User: How can a binder grip a surface where acidic and basic side chains lie beside exposed hydrophobic ones? The target is a virulence protein from Bacteroidales, and the binder is a nanobody.

Target: MSRGIITISETDAVTMPTAPVWMMQFEIADLFGVFSCNVRKAIRAIYKNNELNEADTMRYIRQPDGISYDVYNLELVIAIAFRICSKESALFRRFIINEISTTKRETPVTLFVSCGRSNNRWYS

Starting nanobody: ELQLVESGGGLVQAGGSLTVSCAASGRPISTYYMAWSRQAPGKERELVAGISPRGRTRYADTVKGRFTISRDNAKNTLYLQMNSLKPEDTAMYYCAAFDGSRRYDDDNIDYWGQGTQVTVSG

Co-folded model of the target and the binder:
Amino acid sequence: MSRGIITISETDAVTMPTAPVWMMQFEIADLFGVFSCNVRKAIRAIYKNNELNEADTMRYIRQPDGISYDVYNLELVIAIAFRICSKESALFRRFIINEISTTKRETPVTLFVSCGRSNNRWYS
Amino acid sequence: ELQLVESGGGLVQAGGSLTVSCAASGRPISTYYMAWSRQAPGKERELVAGISPRGRTRYADTVKGRFTISRDNAKNTLYLQMNSLKPEDTAMYYCAAFDGSRRYDDDNIDYWGQGTQVTVSG
């Protein structure tokens, strides 16, 4: 029911939704600050070159206006960001890279006392 | 089918203002990404303003701050308010609609009007 939509604020803050990302062409155009035709051209190129599979990255939804729209998942939105030259696409690309780097650096520090297993005494 | 008819063009002096309109029929414009394009003599057609179904607007750098795109879904009409007009704004202005409900690879997704002439004398 609810779709995740990514936005960039007037202060250049990227907001990731809590719901899974599924965005229409127009919503992607709004995100990256470009005309809708620029987004369509990128989508055509991505699928024509077999960079991503339609079945895995696109589906239909029915909106309250009674019209069904193609929606694109996060993987496709990220692929589009690398084909578009805009301030917003650059901000989004940097945000994604930073999130990946932060996640890798947030490894839990768990100290395991491994030496205690030399005698296989679990219940002592 | 969606049909688009522009009107409101004319002659205006530099520094003046003008509103062009695009009356749509056959389909509601509320679900389309609507845009204004222009073509000056000897130049390629360029997109100057767009408005998404959700009302978010975009402008080319050459018109930003001077032009305002808007629409009235009840009248099925798109508008372009042009202020602080310059001689380089002289062009044929075209209304366009992009149908996002069709597949990304459908070549018949775009609709265009016949245009309205705007001439800015300076």
């Amino acid at each position: 029911m609810s779709r995740g939509i990514i936005t960039i604020s007037e202060t250049d803050a990227v907001t990731m939704p809590t719901a899974p990302v599924w965005m229409m062409q127009f919503e992607i155009a709004d995100l990256f600050g470009v005309f809708s035709c620029n987004v369509r051209k990128a989508i055509r190129a991505i699928y024509k070159n077999n960079e991503l599979n339609e079945a895995d990255t696109m589906r239909y939804i029915r909106q309250p206006d009674g019209i069904s729209y193609d929606v694109y998942n996060l993987e496709l939105v990220i692929a589009i960001a690398f084909r578009i030259c805009s301030k917003e696409s650059a901000l989004f690309r940097r945000f994604i890279i930073n999130e990946i780097s932060t996640t890798k650096r947030e490894t839990p520090v768990t100290l395991f006392v491994s030496c205690g297993r030399s005698n296989n005494r679990w219940y002592s | 089918e969606l049909q688009l008819v522009e009107s409101g063009g004319g002659l205006v002096q530099a520094g003046g203002s003008l509103t062009v309109s695009c009356a749509a029929s056959g389909r509601p414009i509320s679900t389309y990404y609507m845009a204004w394009s222009r073509q000056a003599p000897g130049k390629e057609r360029e997109l100057v303003a767009g408005i998404s179904p959700r009302g978010r607007t975009r402008y080319a750098d050459t018109v930003k701050g001077r032009f305002t795109i808007s629409r009235d879904n009840a009248k099925n009409t798109l508008y372009l308010q042009m202020n602080s007009l310059k001689p380089e704004d002289t062009a044929m202005y075209y209304c366009a609609a992009f149908d996002g409900s069709r597949r990304y690879d459908d070549d018949n997704i775009d609709y265009w009007g016949q245009g309205t002439q705007v001439t800015v004398s300076g």

Reply: It has to cover the nonpolar patches without leaving buried charges unpaired. The structures and binding effects here come from computation, not experiment. Numbering runs sequentially along each chain, rather than by an antibody scheme.

User: What does Ser52→Asp do in CDR2?

Reply: Ser52 hydrogen-bonds to the target's Asp30. The candidate ranks worse than the start. It has no reliable pose, but repulsion between neighboring carboxylates is a plausible cause.

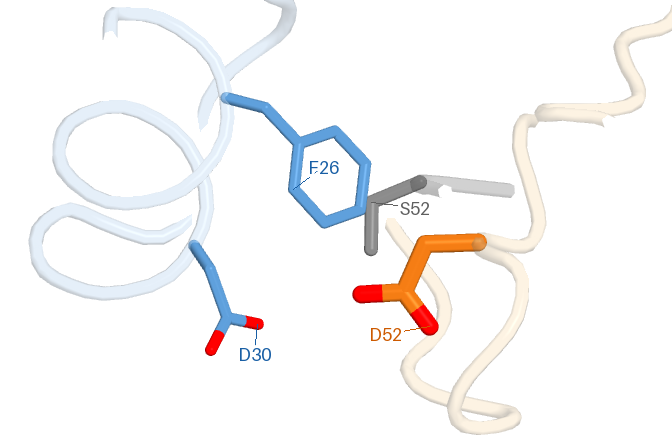
Ser52→Asp near target Phe26 and Asp30, with the old side chain gray, the new one orange and target residues blue. Here and below, any dashes link polar atoms that lie close in one sampled model; the text follows the consensus of the predictions, so the two can differ.

User: What about Arg54→Tyr, Arg56→Trp and Asp110→Gln together?

Reply: In CDR2, Arg54 forms a salt bridge with target Glu27, and Arg56 rests against target Asp30. In CDR3, Asp110 pairs with target Arg40. The combination is predicted to be severely damaging. Its placement is uncertain, though losing complementary charges probably contributes.

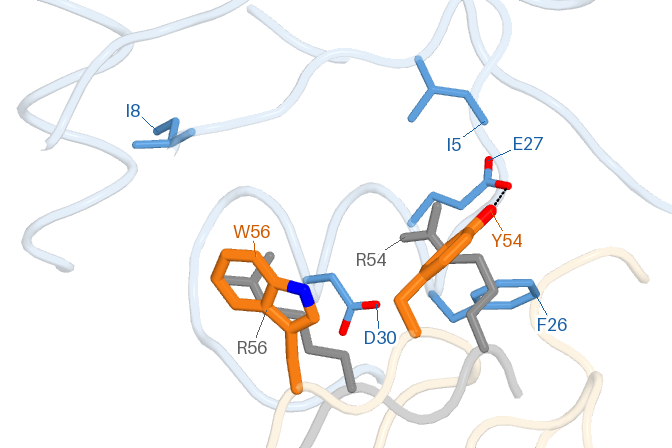
Arg54→Tyr and Arg56→Trp near target Phe26, Glu27 and Asp30.

User: And Pro53→Phe?

Reply: This CDR2 proline lies against target Phe26. The candidate ranks about the same and is not kept. Phenylalanine also meets Phe26, while some packing elsewhere disappears, perhaps offsetting any benefit.

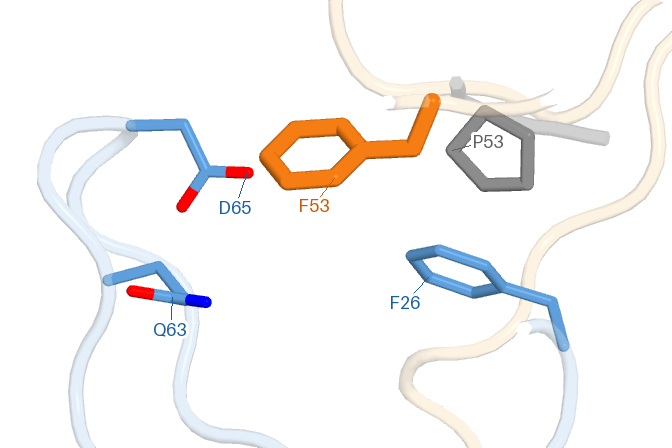
Pro53→Phe beside target Phe26, Gln63 and Asp65.

User: How does Ser52→Lys fare?

Reply: This again replaces the serine bonded to target Asp30. It ranks far worse, with no dependable pose. Since both charges do poorly here, the position may need a small, neutral side chain.

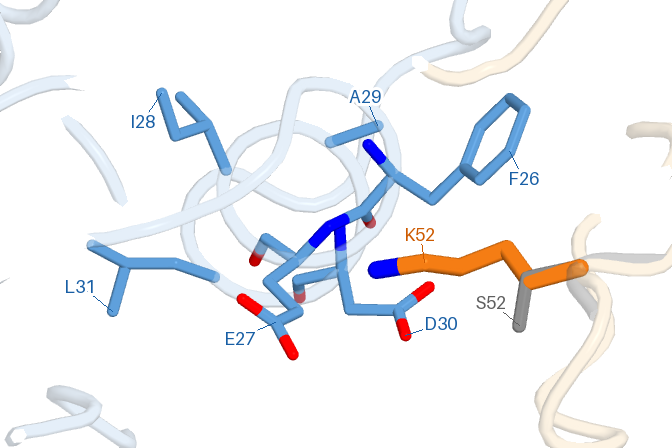
Ser52→Lys overlaid on the earlier pose, near target Phe26, Glu27 and Asp30.

User: What happens with Asp106→Ser in CDR3?

Reply: Asp106 only grazes target Arg44. The change is predicted to stabilize the complex, and this candidate becomes the running best. Ser106 makes a backbone hydrogen bond to Arg44, while the binder's Asp107 loses its salt bridge to that residue. The loop may settle more favorably with fewer adjacent acids.

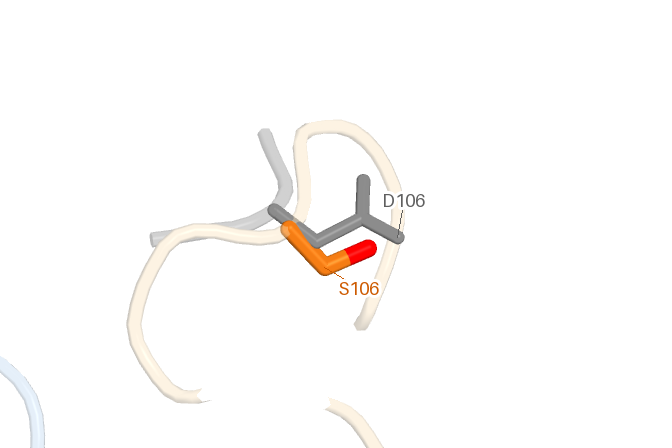
Asp106→Ser, with no target residue near enough to draw.

User: What of Phe98→Glu, Gly100→Tyr and Asn108→Asp?

Reply: All are in CDR3. Phe98 brushes target Ser36 and Cys37, Gly100 brushes target Gln25 and Tyr69, and Asn108 has no lasting contact. The candidate ranks better, and all three changes carry forward.

Glu98 forms a salt bridge with target Arg40, Tyr100 covers target Met24, Phe26, Ile67 and Tyr69, and Asp108 finds no steady partner. Nearby contacts shift too, bringing binder Arg102 against Arg40 and binder Arg103 against target Asp70. Charge pairing and hydrophobic burial could both help, but neither is isolated.

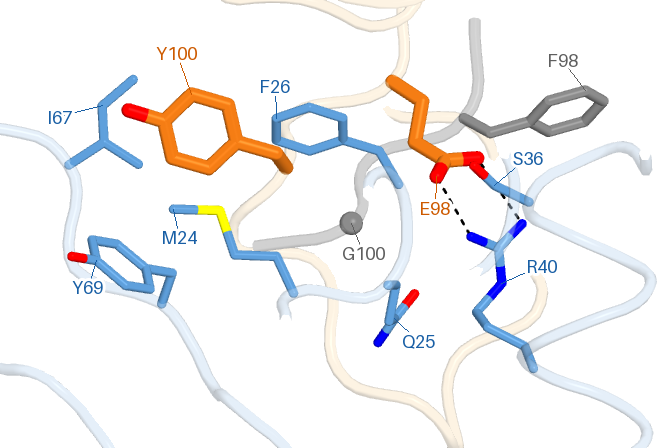
Gly100→Tyr and Phe98→Glu among target Met24, Phe26, Arg40, Ile67 and Tyr69.

User: And Arg27→Val, Arg58→Ile and Tyr100→Met?

Reply: Arg27 in CDR1 skims target Ile67. Arg58 in CDR2 lies along target Gly33, Val34 and Phe35, hydrogen-bonding to the Gly33 backbone, and Tyr100 covers the patch just described. The set is predicted to be advantageous and gives the new running best.

Val27 has no steady contact, Ile58 keeps the packing without the hydrogen bond, and Met100 meets target Met24, Phe26 and Ile67. Nonpolar side chains may suit these patches, though the credit cannot be divided.

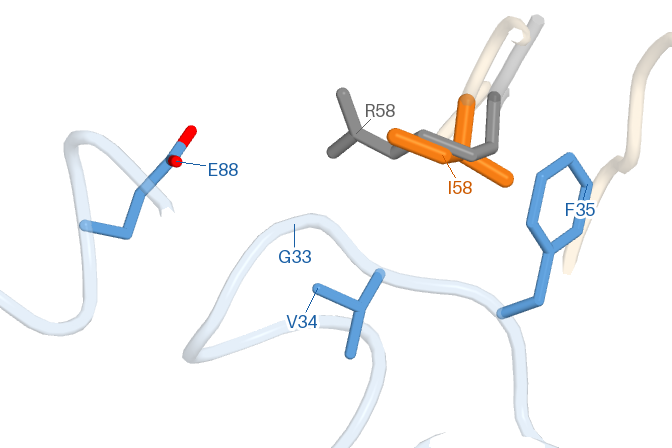
Arg58→Ile with target Gly33, Val34, Phe35 and Glu88.

User: What do Ile58→Leu, Tyr104→Phe and Asp107→Ile do?

Reply: Ile58 sits on the target's Gly33–Phe35 loop. Tyr104 in CDR3 nestles among target Ile43, Arg44, Tyr47, Glu54 and Met58, hydrogen-bonding to Glu54 and, through backbone, to Arg44. Asp107 again pairs with Arg44 in the running best. These changes are predicted to destabilize the complex greatly.

Leu58 and Phe104 preserve the packing, but the Glu54 hydrogen bond and the Arg44 salt bridge vanish. That suggests packing alone cannot replace these polar links.

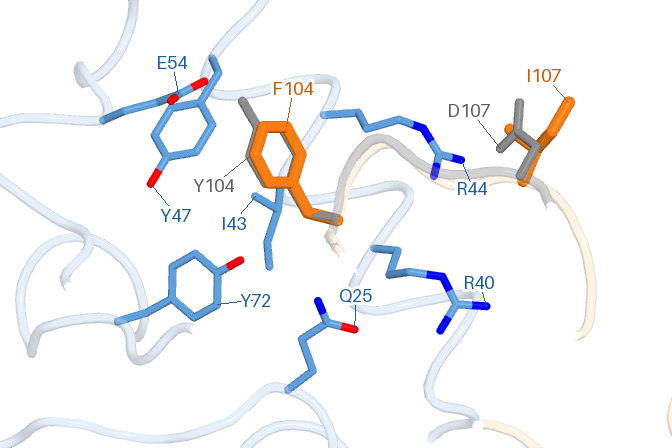
Tyr104→Phe and Asp107→Ile near target Ile43, Arg44, Tyr47 and Glu54.

User: How about Ser101→Gln, Tyr104→Ala and Asp105→Gln?

Reply: Within CDR3, Ser101 lightly contacts target Ile67 and Ser68, Tyr104 fills its pocket, and Asp105 grazes target Arg44. This candidate ranks worse. Ala104 retains only the Ile43 contact and the backbone bond to Arg44. Gln101 settles against Ile67 and Ser68, and Gln105 hydrogen-bonds to target Glu54, which may partly compensate for the missing ring.

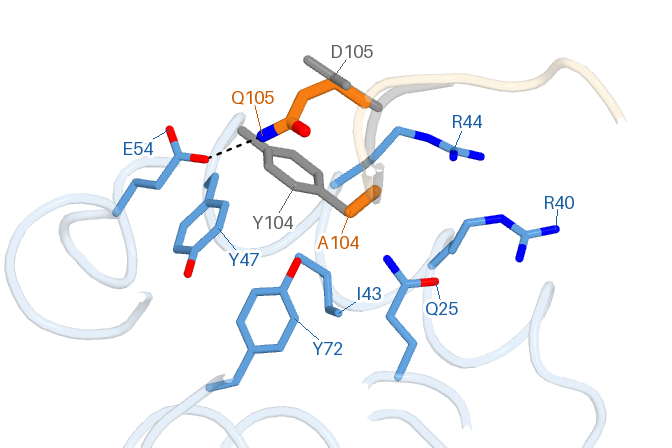
Tyr104→Ala and Asp105→Gln near target Ile43, Arg44, Tyr47 and Glu54.

User: What follows from Ile58→Arg, Glu98→His and Tyr104→Pro?

Reply: Ile58 covers the target's Phe35 loop, Glu98 bonds to target Ser36 and Arg40, and Tyr104 reaches target Tyr47 and Glu54. The result ranks far worse, and no trustworthy pose emerges. Proline may distort CDR3 while emptying the pocket, and histidine gives up a negative charge.

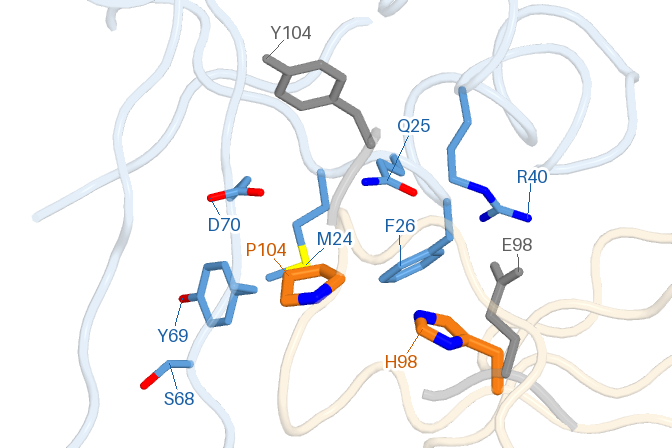
Tyr104→Pro and Glu98→His overlaid on the earlier pose, with target Gln25, Arg40 and Tyr69.

User: And Tyr33→Phe, Ser52→Arg and Arg102→Tyr?

Reply: Tyr33 in CDR1 skims target Phe26 and Val34 through Ser36, and Ser52 bonds to target Asp30. Arg102 makes a backbone hydrogen bond to target Gln25 and leans on target Arg40 despite their like charges. The trio is predicted to be highly damaging. Its contacts are uncertain, but crowding at position 52 would fit the lysine result.

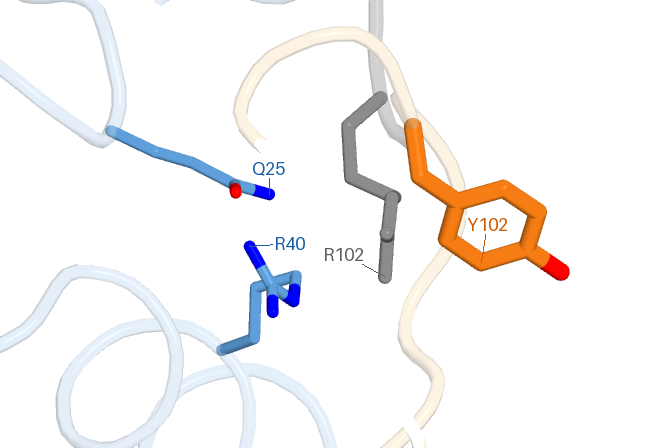
Arg102→Tyr beside target Gln25 and Arg40.

User: What about Arg54→Ser, Ile58→Arg and Glu98→His?

Reply: Arg54 lies against target Phe26 and pairs with Glu27, though near the target's Arg3. Ile58 covers the Phe35 loop, and Glu98 bonds to target Ser36 and Arg40. The candidate ranks far worse.

Ser54 hydrogen-bonds to target Asp30, Arg58 to the target's Gly33 backbone, and His98 to Ser36 and Arg40. These bonds appear to be poor substitutes for the lost salt bridges.

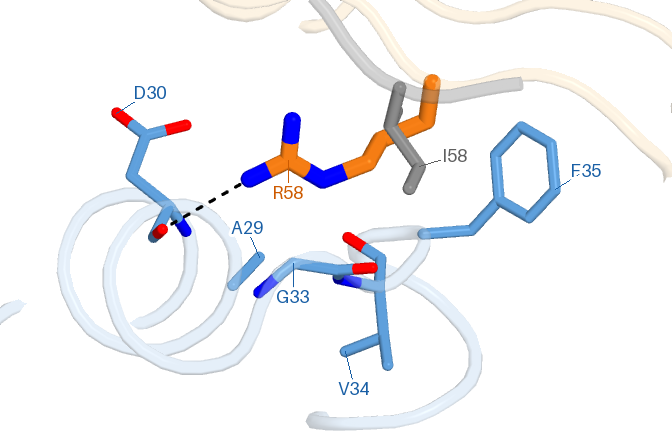
Ile58→Arg near target Asp30, Gly33, Val34 and Phe35.

User: What does Arg56→Leu do alone?

Reply: Arg56 rests on target Asp30, bonds to its backbone and forms a salt bridge with target Glu88. The change is predicted to destabilize the complex. Leucine keeps only the packing, and the binder's Arg54 also loses its bridge to Glu27. This acidic region seems to favor a positive partner.

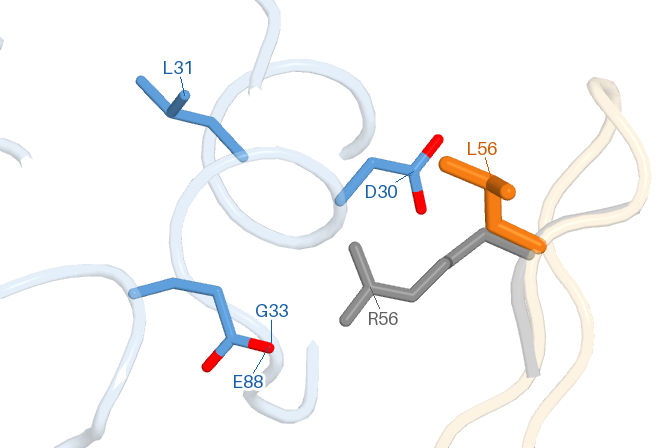
Arg56→Leu with target Asp30, Leu31, Gly33 and Glu88.

User: And Ile58→Pro?

Reply: Ile58 contacts target Gly33, Val34 and Phe35. Proline is predicted to be tolerated, ranking about level, so the running best stays. It still meets Val34 and Phe35, which may be the contacts that matter here.

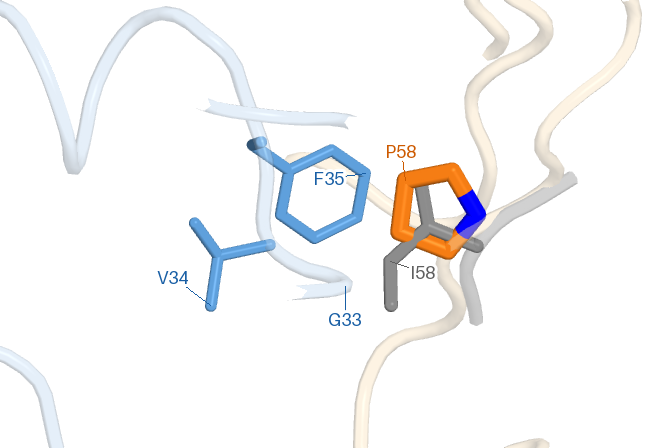
Ile58→Pro beside target Gly33, Val34 and Phe35.

User: How do Ser52→Asp, Arg102→Asp and Asp105→Ser fare?

Reply: Ser52 bonds to target Asp30, Arg102 engages target Gln25 and Arg40, and Asp105 brushes target Arg44. This candidate ranks far worse and cannot be placed reliably. Asp52 is already unfavorable alone, and no contacts explain what the other changes add.

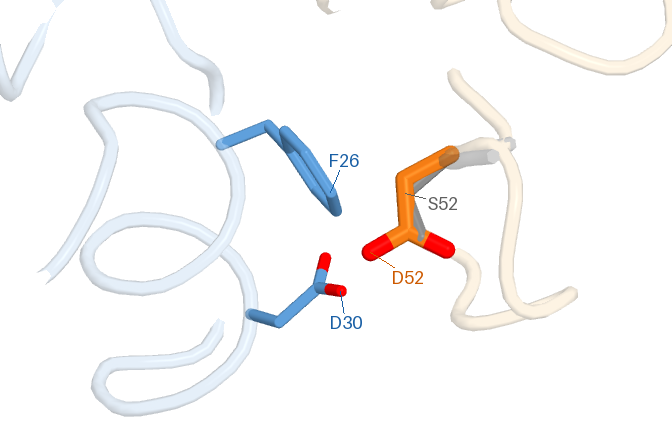
Ser52→Asp overlaid on the earlier pose, near target Phe26 and Asp30.

User: Which design is best overall?

Reply: It is the one carrying Arg27→Val, Arg58→Ile, Phe98→Glu, Gly100→Met, Asp106→Ser and Asn108→Asp. It ranks far better than the start, and its interface is predicted with confidence.

Final nanobody: ELQLVESGGGLVQAGGSLTVSCAASGVPISTYYMAWSRQAPGKERELVAGISPRGRTIYADTVKGRFTISRDNAKNTLYLQMNSLKPEDTAMYYCAAEDMSRRYDSDDIDYWGQGTQVTVSG

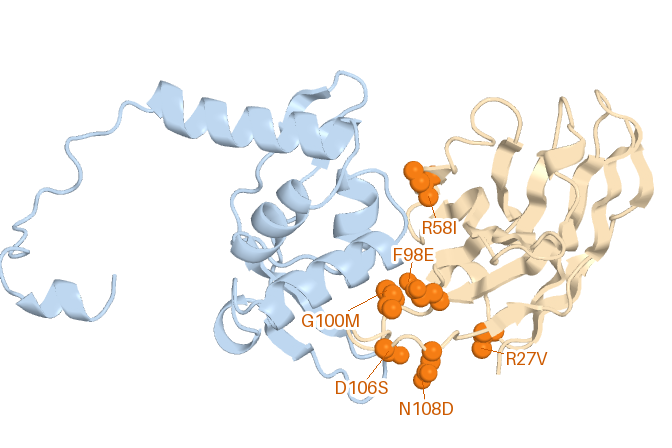
The final complex, with the target pale blue, the binder pale orange and side chains that differ from the start as orange spheres.

User: So what does this target want from a binder?

Reply: The predictions favor matched charges around hydrophobic contacts. In CDR2, they favor Arg54 and Arg56 facing target Glu27 and Glu88, a small neutral Ser52 beside target Asp30, and a nonpolar residue at 58 against target Val34 and Phe35.

In CDR3, they favor acids at 98 and 107 for target Arg40 and Arg44, a hydrophobic side chain at 100 over target Met24, Phe26 and Ile67, and serine over aspartate at 106. Tyr104 supplies both a ring for packing and a hydroxyl for target Glu54. Several of these preferences are inferred from grouped changes, so they are less certain than those at 52, 56 and 106.

The predictions argue against putting a charge at 52, removing the salt bridges, or stripping Tyr104 of its ring or hydroxyl.